# Reading a Nanobody Interface, One Swap at a Time

How does a small antibody domain hold a surface that is greasy in one place and polar in the next? That is the problem posed by this site on a GNAT-family acetyltransferase from Gammaproteobacteria. Nonpolar side chains need to be covered by nonpolar partners, while exposed backbone groups and a few charges need polar ones. The binder is a nanobody, and each chain is numbered straight through from its first residue.

Every structure and every verdict on binding here is computed, read from how a structure prediction model scores the interface, and none is a laboratory measurement.

Target: MPYQPIFELTHNHTLELLALYRKQWWSTSRTLEQTQLCIENSTLCVGIVNEEQQLIGFARVLSDKVFKALIFDVIVDSDYQGQGISTLNLDCIKTHPSLARVQHFELYCLPDMFDFYRKQGFSDEVSGVKLMRLTNPILDNK

Starting binder: QVQLQESGGGLVQAGGSLRLSCAASGNISSFSSMGWYRQAPGKEREFVAAIYGEVTTLYADSVKGRFTISRDNAKNTVYLQMNSLKPEDTAVYYCASGNRRYWGQGTQVTVSS

Modelled complex:
Amino acid sequence: MPYQPIFELTHNHTLELLALYRKQWWSTSRTLEQTQLCIENSTLCVGIVNEEQQLIGFARVLSDKVFKALIFDVIVDSDYQGQGISTLNLDCIKTHPSLARVQHFELYCLPDMFDFYRKQGFSDEVSGVKLMRLTNPILDNK
Amino acid sequence: QVQLQESGGGLVQAGGSLRLSCAASGNISSFSSMGWYRQAPGKEREFVAAIYGEVTTLYADSVKGRFTISRDNAKNTVYLQMNSLKPEDTAVYYCASGNRRYWGQGTQVTVSS
């Protein structure tokens, strides 16, 4: 694979990540400042770059490095899908030495992604645990 | 299946250099990343260095600036160049796949004072 992982995003990569977020229906309103804070406060960010050093894949991790690593924002540029970029990204996360002692890697996905994530070693058999969400009432939704 | 074989270990005086090699064979399509680990007697195995893809590297703080990991994909081989060796670098050195499912048998590095 000609694509390379990176663990630190440059300012240019952050702008490219913002462009990737804006192509996703669920994140079209993200700002540069929100994107910068998101990267800064993540335990680990993994980008995948092409031969021109352009960002074509991304994921980020929040972790205490002991019990849990939560994987968020798995994105592949639409022009590069179907080439194993998400698999490379997830492999980097699962093998990163800073996460070597983490007991569980977890993520959220729609059921149509179950087969993909099961091939990566994930399982939905989590003892009946469910997601509960409180939407922060002080934030103004547009 | 994947097989990993280390070589290049030996006895060296403090301040010296060694180059370790890790040759991979078998179904190597799973080699997106490779790493070096070491284990001194009575201690846990610890991370030394990793390479992701062709050029992305990570190092333990104790070896930064002294050790260099590299790979030659044409030879399916990963190298560890160890410079400015210290007695505390004495250990068995293992190469491993990035997912740590496949390990070599290890090669002894002994650094005498």

In the starting model, the binder's Tyr52, Leu58 and Thr56, all in CDR2, cover the target's Phe7, with help from the target's Cys92, Pro5, His96 and Pro97. Tyr52 and the CDR3 residue Arg100 also hydrogen-bond to the backbone of the target's Thr95. In the framework, the binder's Glu44 forms a salt bridge with the target's Arg101, and Phe47 rests against Pro97. This starting binder is the first parent. Each step tests a swap on the current parent.

## 1. Ser33Leu

Would Ser33Leu, in CDR1, hurt how this binder sticks to the target? Yes, it's predicted to hurt, and the parent stays. Ser33 only grazes the target's Thr95. With leucine there, the model no longer settles on a firm placement, so no new contact can be trusted. The old contact is too slight to explain the loss.

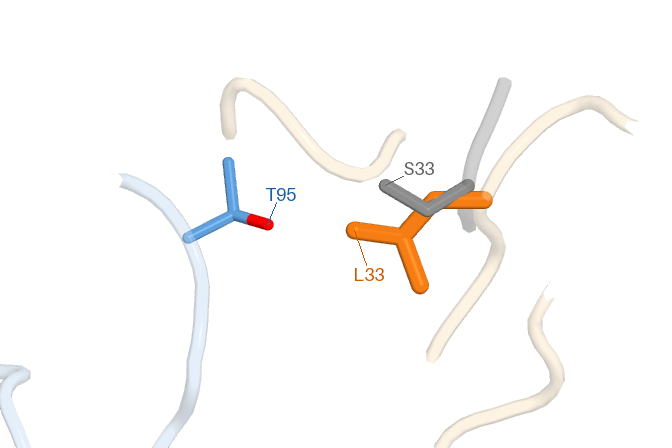
Ser33Leu beside the target's Thr95, with the old side chain in gray, the new one in orange and the target in blue. Throughout, dashed lines are the polar contacts of just the one model drawn; the description keeps to bonds found in a majority of the models.

## 2. Ser33Asp, Tyr52Phe and Val55Phe

Would you be so kind as to say whether the variant with Ser33Asp, Tyr52Phe and Val55Phe binds more tightly or more loosely than the parent? Much more loosely, by prediction, so the parent stays. Ser33 and Val55 have only light contacts, with the target's Thr95 and Gln4. Tyr52 does more: it covers Phe7 and Cys92 and hydrogen-bonds to the backbone of Thr95. Phenylalanine keeps the ring but lacks the hydroxyl, which may matter. The three swaps came together, though, so the blame can't be divided.

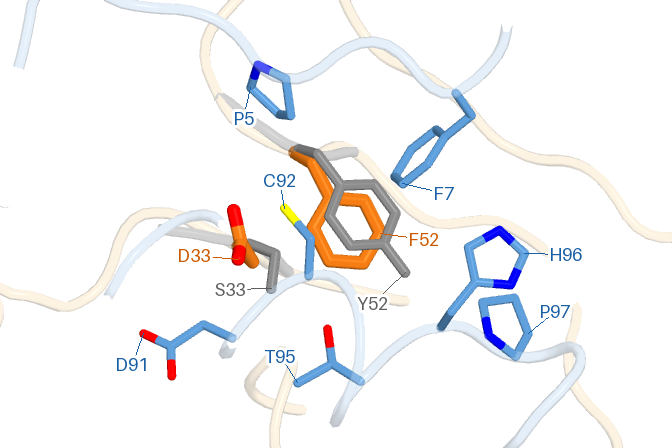
Tyr52Phe and Ser33Asp laid onto the earlier pose, near the target's Phe7, Asp91, Cys92 and Thr95.

## 3. Tyr52Gln

Does Tyr52Gln make this a weaker binder of the target? Yes, much weaker in the model, and the parent stays. Here position 52 is tested alone. Glutamine can still hydrogen-bond, but it has no aromatic ring to lay against the target's Phe7 and Cys92. That missing ring is a likely reason for the loss, though the new placement is too uncertain to show which contacts survive.

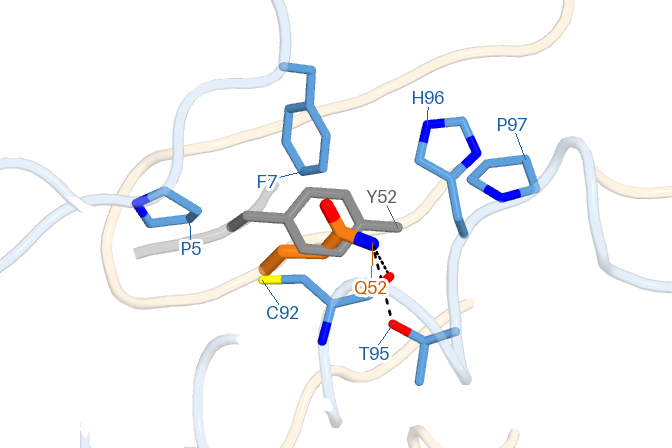
Tyr52Gln near the target's Phe7, Cys92 and Thr95.

## 4. Tyr52Ser, Leu58Ile and Gly98Glu

Is the variant with Tyr52Ser, Leu58Ile and Gly98Glu a stronger binder? No, it's predicted to be far weaker, and the parent is kept. Tyr52 loses its ring entirely. Leu58, which covers the target's Phe7, His96 and Pro97, changes only its branching. Gly98, in CDR3, brushes Thr95 and gains a charged side chain. Losing the ring probably costs something, but this trio can't show how much each swap contributes.

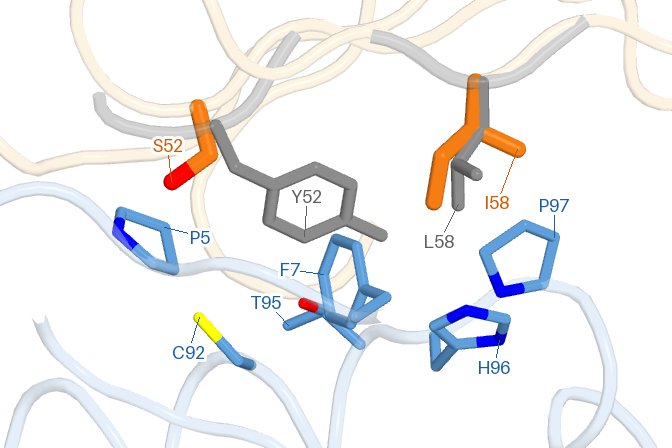
Tyr52Ser and Leu58Ile laid onto the earlier pose, near the target's Phe7, Cys92, Thr95 and Pro97.

## 5. Gly98Glu

Give me a call on Gly98Glu by itself: keep, cut, or indifferent? Cut; binding is predicted to worsen, and the parent stands. Glycine has no side chain, and at this spot it merely brushes the target's Thr95. Glutamate adds both bulk and negative charge, and the model loses confidence in the pose. Either feature could be the trouble, and one swap can't separate them.

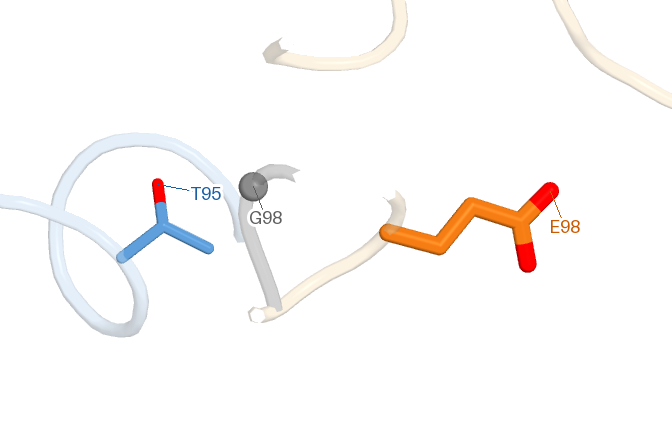
Gly98Glu laid onto the earlier pose, beside the target's Thr95.

## 6. Tyr52Ile

Would Tyr52Ile hurt how the binder holds the target? Yes, the model expects weaker binding, so the parent remains. Isoleucine is greasy enough for the target's Phe7 and Cys92, but its side chain can't replace tyrosine's hydrogen bond to the backbone of Thr95, and it has no aromatic ring. The likely lesson is that grease alone doesn't do tyrosine's job, though no firm new contacts are available to confirm it.

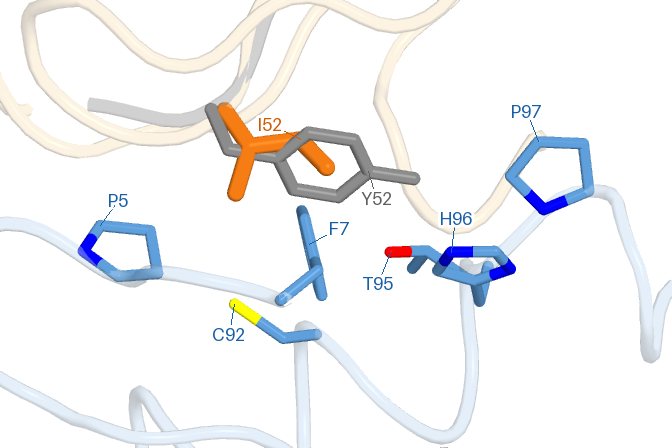
Tyr52Ile laid onto the earlier pose, near the target's Phe7, Cys92 and Thr95.

## 7. Gly98Tyr

Could you tell me whether the Gly98Tyr variant binds more tightly or more loosely than the parent? More loosely, according to the prediction, and the parent is unchanged. Tyrosine is uncharged, so negative charge can't be the whole story at position 98. What it shares with glutamate is size. Crowding near the target's Thr95 is a reasonable inference, although the uncertain pose shows no clash directly.

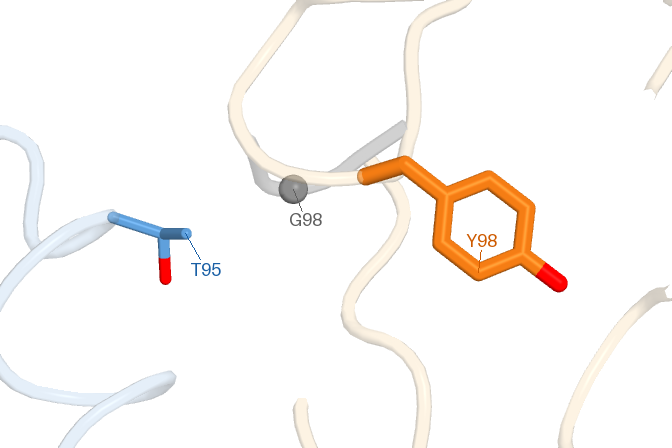
Gly98Tyr laid onto the earlier pose, beside the target's Thr95.

## 8. Leu58Phe

Does Leu58Phe make this a weaker binder? Yes, weaker by prediction, and the parent stays. Leu58 sits in CDR2 against the target's Phe7, His96 and Pro97. Phenylalanine is also nonpolar, so a loss of greasiness doesn't explain the result. Its larger ring may simply be too big for the space, but the model gives no dependable new contacts to check.

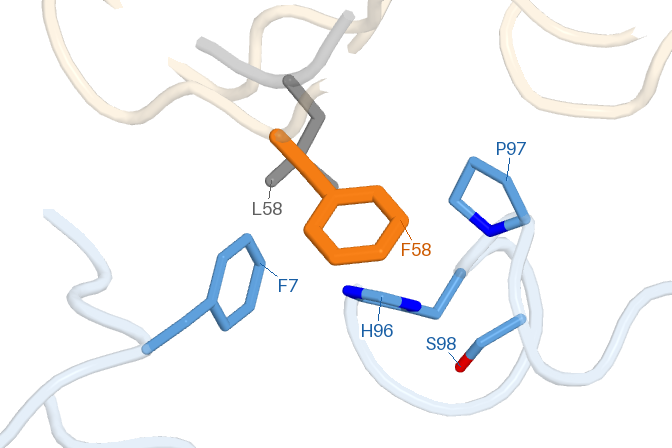
Leu58Phe near the target's Phe7, His96 and Pro97.

## 9. Gly53Thr, Leu58Met and Gly98Leu

Is the variant with Gly53Thr, Leu58Met and Gly98Leu a stronger binder? No, it's predicted to be weaker, so the parent is kept. Gly53 lightly touches the target's Gln4 and Pro5, Leu58 covers Phe7, His96 and Pro97, and Gly98 grazes Thr95. Two glycines gain side chains at once, so crowding is again plausible. Which swap does the damage can't be told.

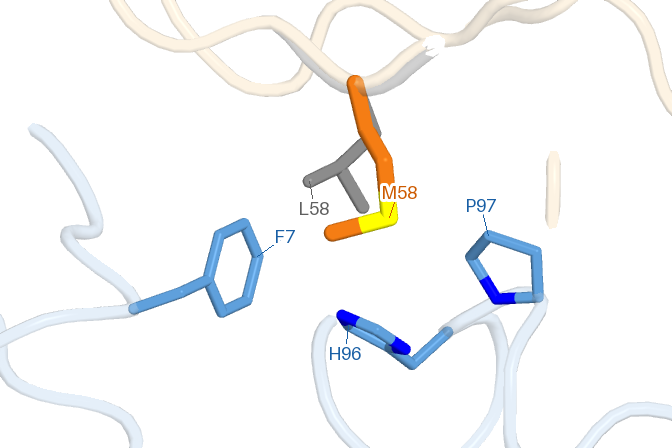
Leu58Met laid onto the earlier pose, near the target's Phe7, His96 and Pro97.

## 10. Tyr52Arg

Give me a call on Tyr52Arg: keep, cut, or indifferent? Cut; the model predicts much worse binding, and the parent stays. Arginine is long and can hydrogen-bond, but it carries a positive charge where tyrosine had an aromatic ring against the target's Phe7 and Cys92. Putting charge against that nonpolar surface is a likely cost. No settled pose emerges to show where the arginine goes.

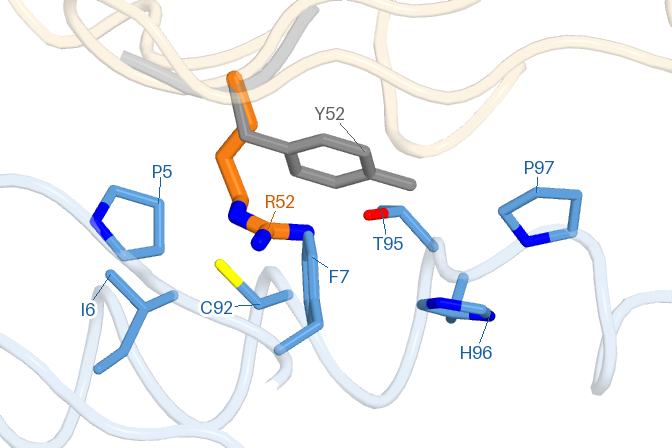
Tyr52Arg laid onto the earlier pose, near the target's Phe7, Cys92 and Thr95.

## 11. Arg101Glu

Would Arg101Glu, in the binder's CDR3, hurt its grip on the target? No, it should help, by prediction, and this variant becomes the new parent. Neither the old arginine nor the new glutamate has a steady contact with the target. Next door, the binder's Arg100 gains a hydrogen bond to the backbone of the target's Lys94. The target has positive charges in this region, at Lys94 and Arg101, so reversing the binder's charge may ease repulsion, but the contacts don't prove it.

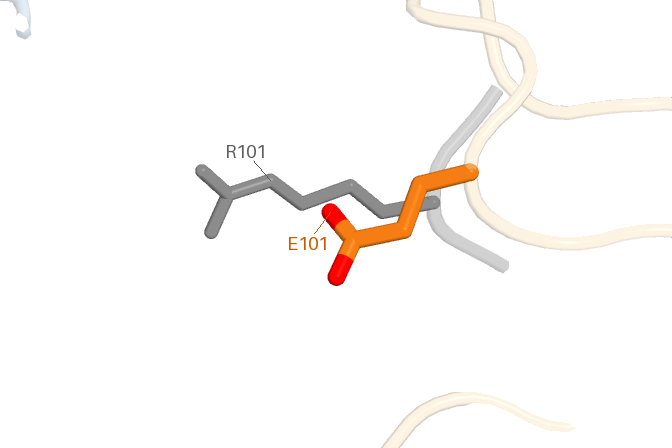
Arg101Glu on the binder, with no target residue close enough to be drawn.

## 12. Leu58Val

Now that the parent carries Glu101, does Leu58Val bind more tightly or more loosely? More tightly, the model predicts, so valine joins Glu101 in the new parent. Val58 still covers the target's Phe7, His96 and Pro97, and the binder's Glu54 now also rests on Gln4. Yet Ser33 loses a hydrogen bond to Thr95, and Arg100 loses its contacts with Lys94 and Ala100. The count of contacts doesn't explain the gain; a smaller nonpolar side chain may just fit better.

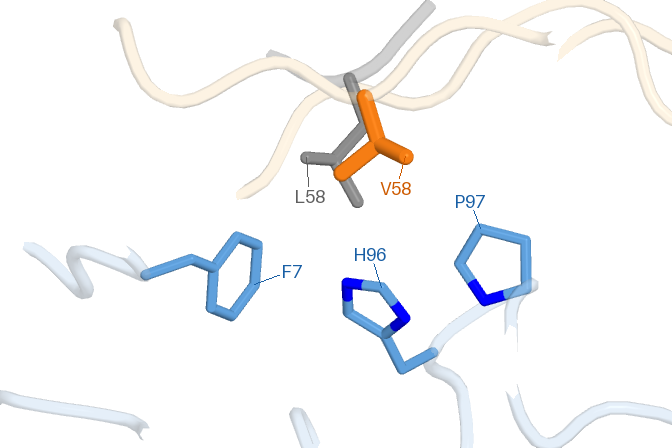
Leu58Val near the target's Phe7, His96 and Pro97.

## 13. Ser32Gly, Gly53Glu and Val58Phe

Do Ser32Gly, Gly53Glu and Val58Phe together make a weaker binder? Yes, far weaker in the model's estimate, and the parent stays. Ser32 slightly touches the target's Leu88 and Asp91, Gly53 does the same with Gln4 and Pro5, and Val58 covers Phe7, His96 and Pro97. Bulky phenylalanine at 58 is a plausible contributor, as it was also unfavorable alone in the earlier parent. The other two swaps may share the blame.

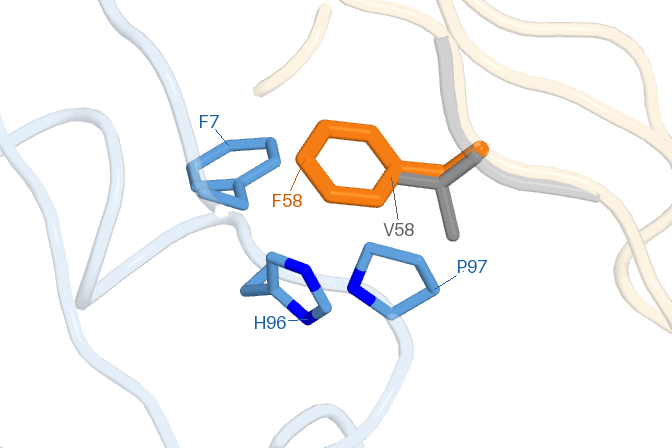
Val58Phe laid onto the earlier pose, near the target's Phe7, His96 and Pro97.

## 14. Glu54Arg

Is the Glu54Arg variant a stronger binder? No, it's predicted to bind about as well, and the parent is left as it was. Glu54 uses its backbone to hydrogen-bond to the target's Gln4, and Arg54 keeps that bond. The side chain's packing on Gln4 goes, while the binder's Tyr52 and Thr56 gain hydrogen bonds to the same residue. Because the backbone bond doesn't depend on side-chain charge, a flat result is understandable.

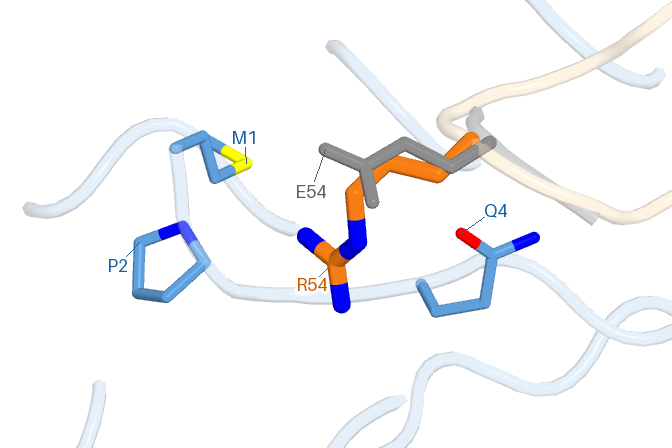
Glu54Arg near the target's Met1, Pro2 and Gln4.

## 15. Ser33Leu, Asn99Ala and Arg100Trp

Give me a call on Ser33Leu, Asn99Ala and Arg100Trp together: keep, cut, or indifferent? Keep; binding is predicted to improve, and all three enter the parent. Leu33 now covers the target's Asp91, Cys92 and Thr95. Ala99 rests on Asp91, and Trp100 keeps the hydrogen bond to the backbone of Thr95 while adding packing on Thr95 itself. Some contacts with Pro5 and His96 shift or disappear. Broader nonpolar cover is a likely reason, but credit belongs to the set: Ser33Leu alone looked unfavorable in the first parent.

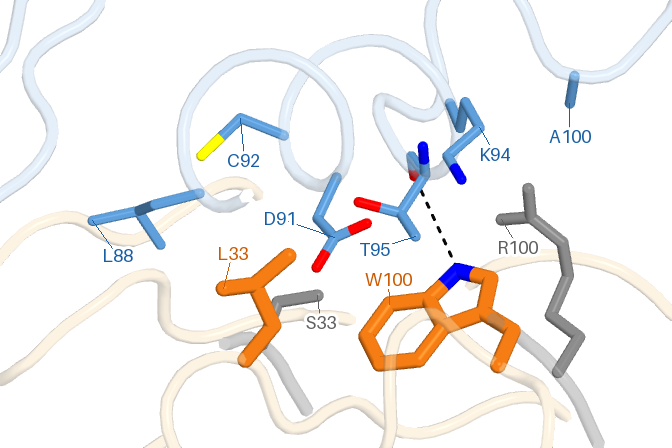
Ser33Leu and Arg100Trp near the target's Asp91, Cys92 and Thr95.

## 16. Glu54Arg, in the new parent

Would Glu54Arg hurt binding now that its surroundings have changed? No, likely no real effect, by prediction, and the parent keeps Glu54. Arg54 retains the backbone hydrogen bond to the target's Gln4, and its side chain adds one to the backbone of Pro2. The binder's Tyr52 and Val55 also gain contacts with Gln4. These extras bring no predicted benefit, and the contacts don't say why.

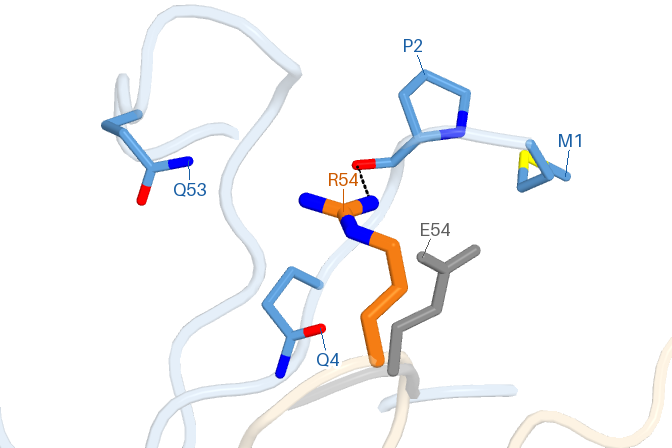
Glu54Arg in the later parent, near the target's Met1, Pro2 and Gln4.

## 17. Val58Thr

Would the Val58Thr variant bind more tightly or more loosely than the parent? More loosely, the model predicts, so Val58 stays. Threonine is close to valine in size, and it touches the same two target residues, Phe7 and Pro97. The contact list therefore can't account for the loss. The added hydroxyl offers a modest inference: a polar group is probably less welcome against this nonpolar surface.

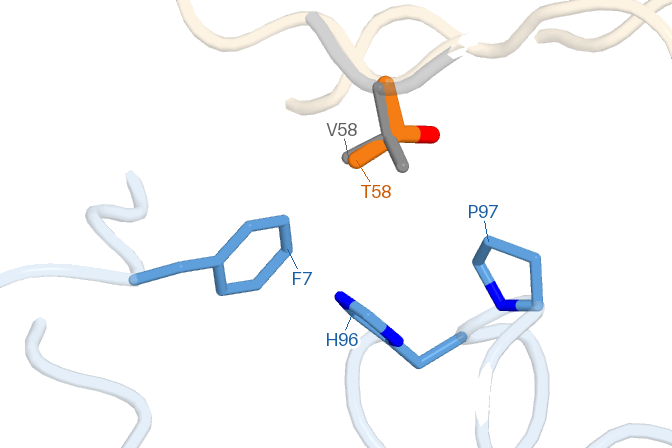
Val58Thr near the target's Phe7, His96 and Pro97.

## What this target wants from a binder

The overall best is the parent from step 15, carrying Ser33Leu, Leu58Val, Asn99Ala, Arg100Trp and Arg101Glu. Its binding is predicted to be far better than the starting design's.

Final binder: QVQLQESGGGLVQAGGSLRLSCAASGNISSFSLMGWYRQAPGKEREFVAAIYGEVTTVYADSVKGRFTISRDNAKNTVYLQMNSLKPEDTAVYYCASGAWEYWGQGTQVTVSS

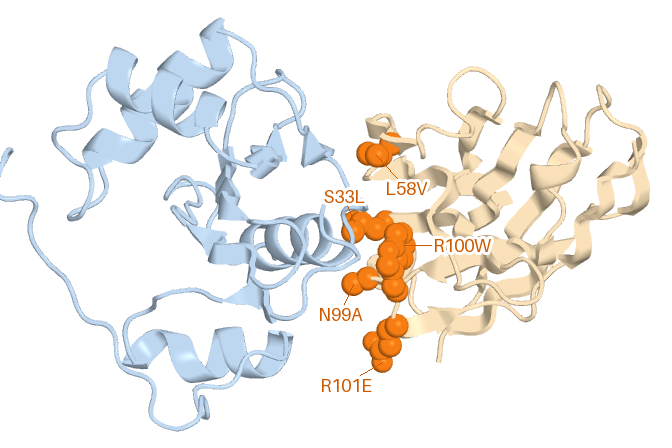
The whole final complex, with the target in pale blue, the binder in pale orange and the changed side chains as orange spheres.

The predictions favor tyrosine at 52, where one side chain covers the target's Phe7 and Cys92 and hydrogen-bonds to Thr95. Glutamine, isoleucine and arginine each fall short alone; phenylalanine and serine were tried only in company, so their own costs stay open.

At 58, they favor a compact, nonpolar side chain against Phe7 and Pro97. Valine does better than leucine, while phenylalanine and threonine do worse; isoleucine and methionine were never isolated. At 98, glycine is favored, since glutamate and tyrosine both hurt alone.

Leucine at 33, alanine at 99 and tryptophan at 100 are favored as a set, covering Asp91, Cys92 and Thr95. Their separate worth is unknown. Glutamate at 101 is favored over arginine, perhaps through charge, while 54 tolerates either glutamate or arginine because its backbone bond to Gln4 persists.

Glu44, Phe47 and Thr56 also hold contacts in the final model, with Arg101, Pro97, and Pro5 and Phe7 respectively. They were never varied, so keeping them is prudent rather than proven. The things to avoid are charge in place of Tyr52, bulk at 98, and an oversized or polar side chain at 58.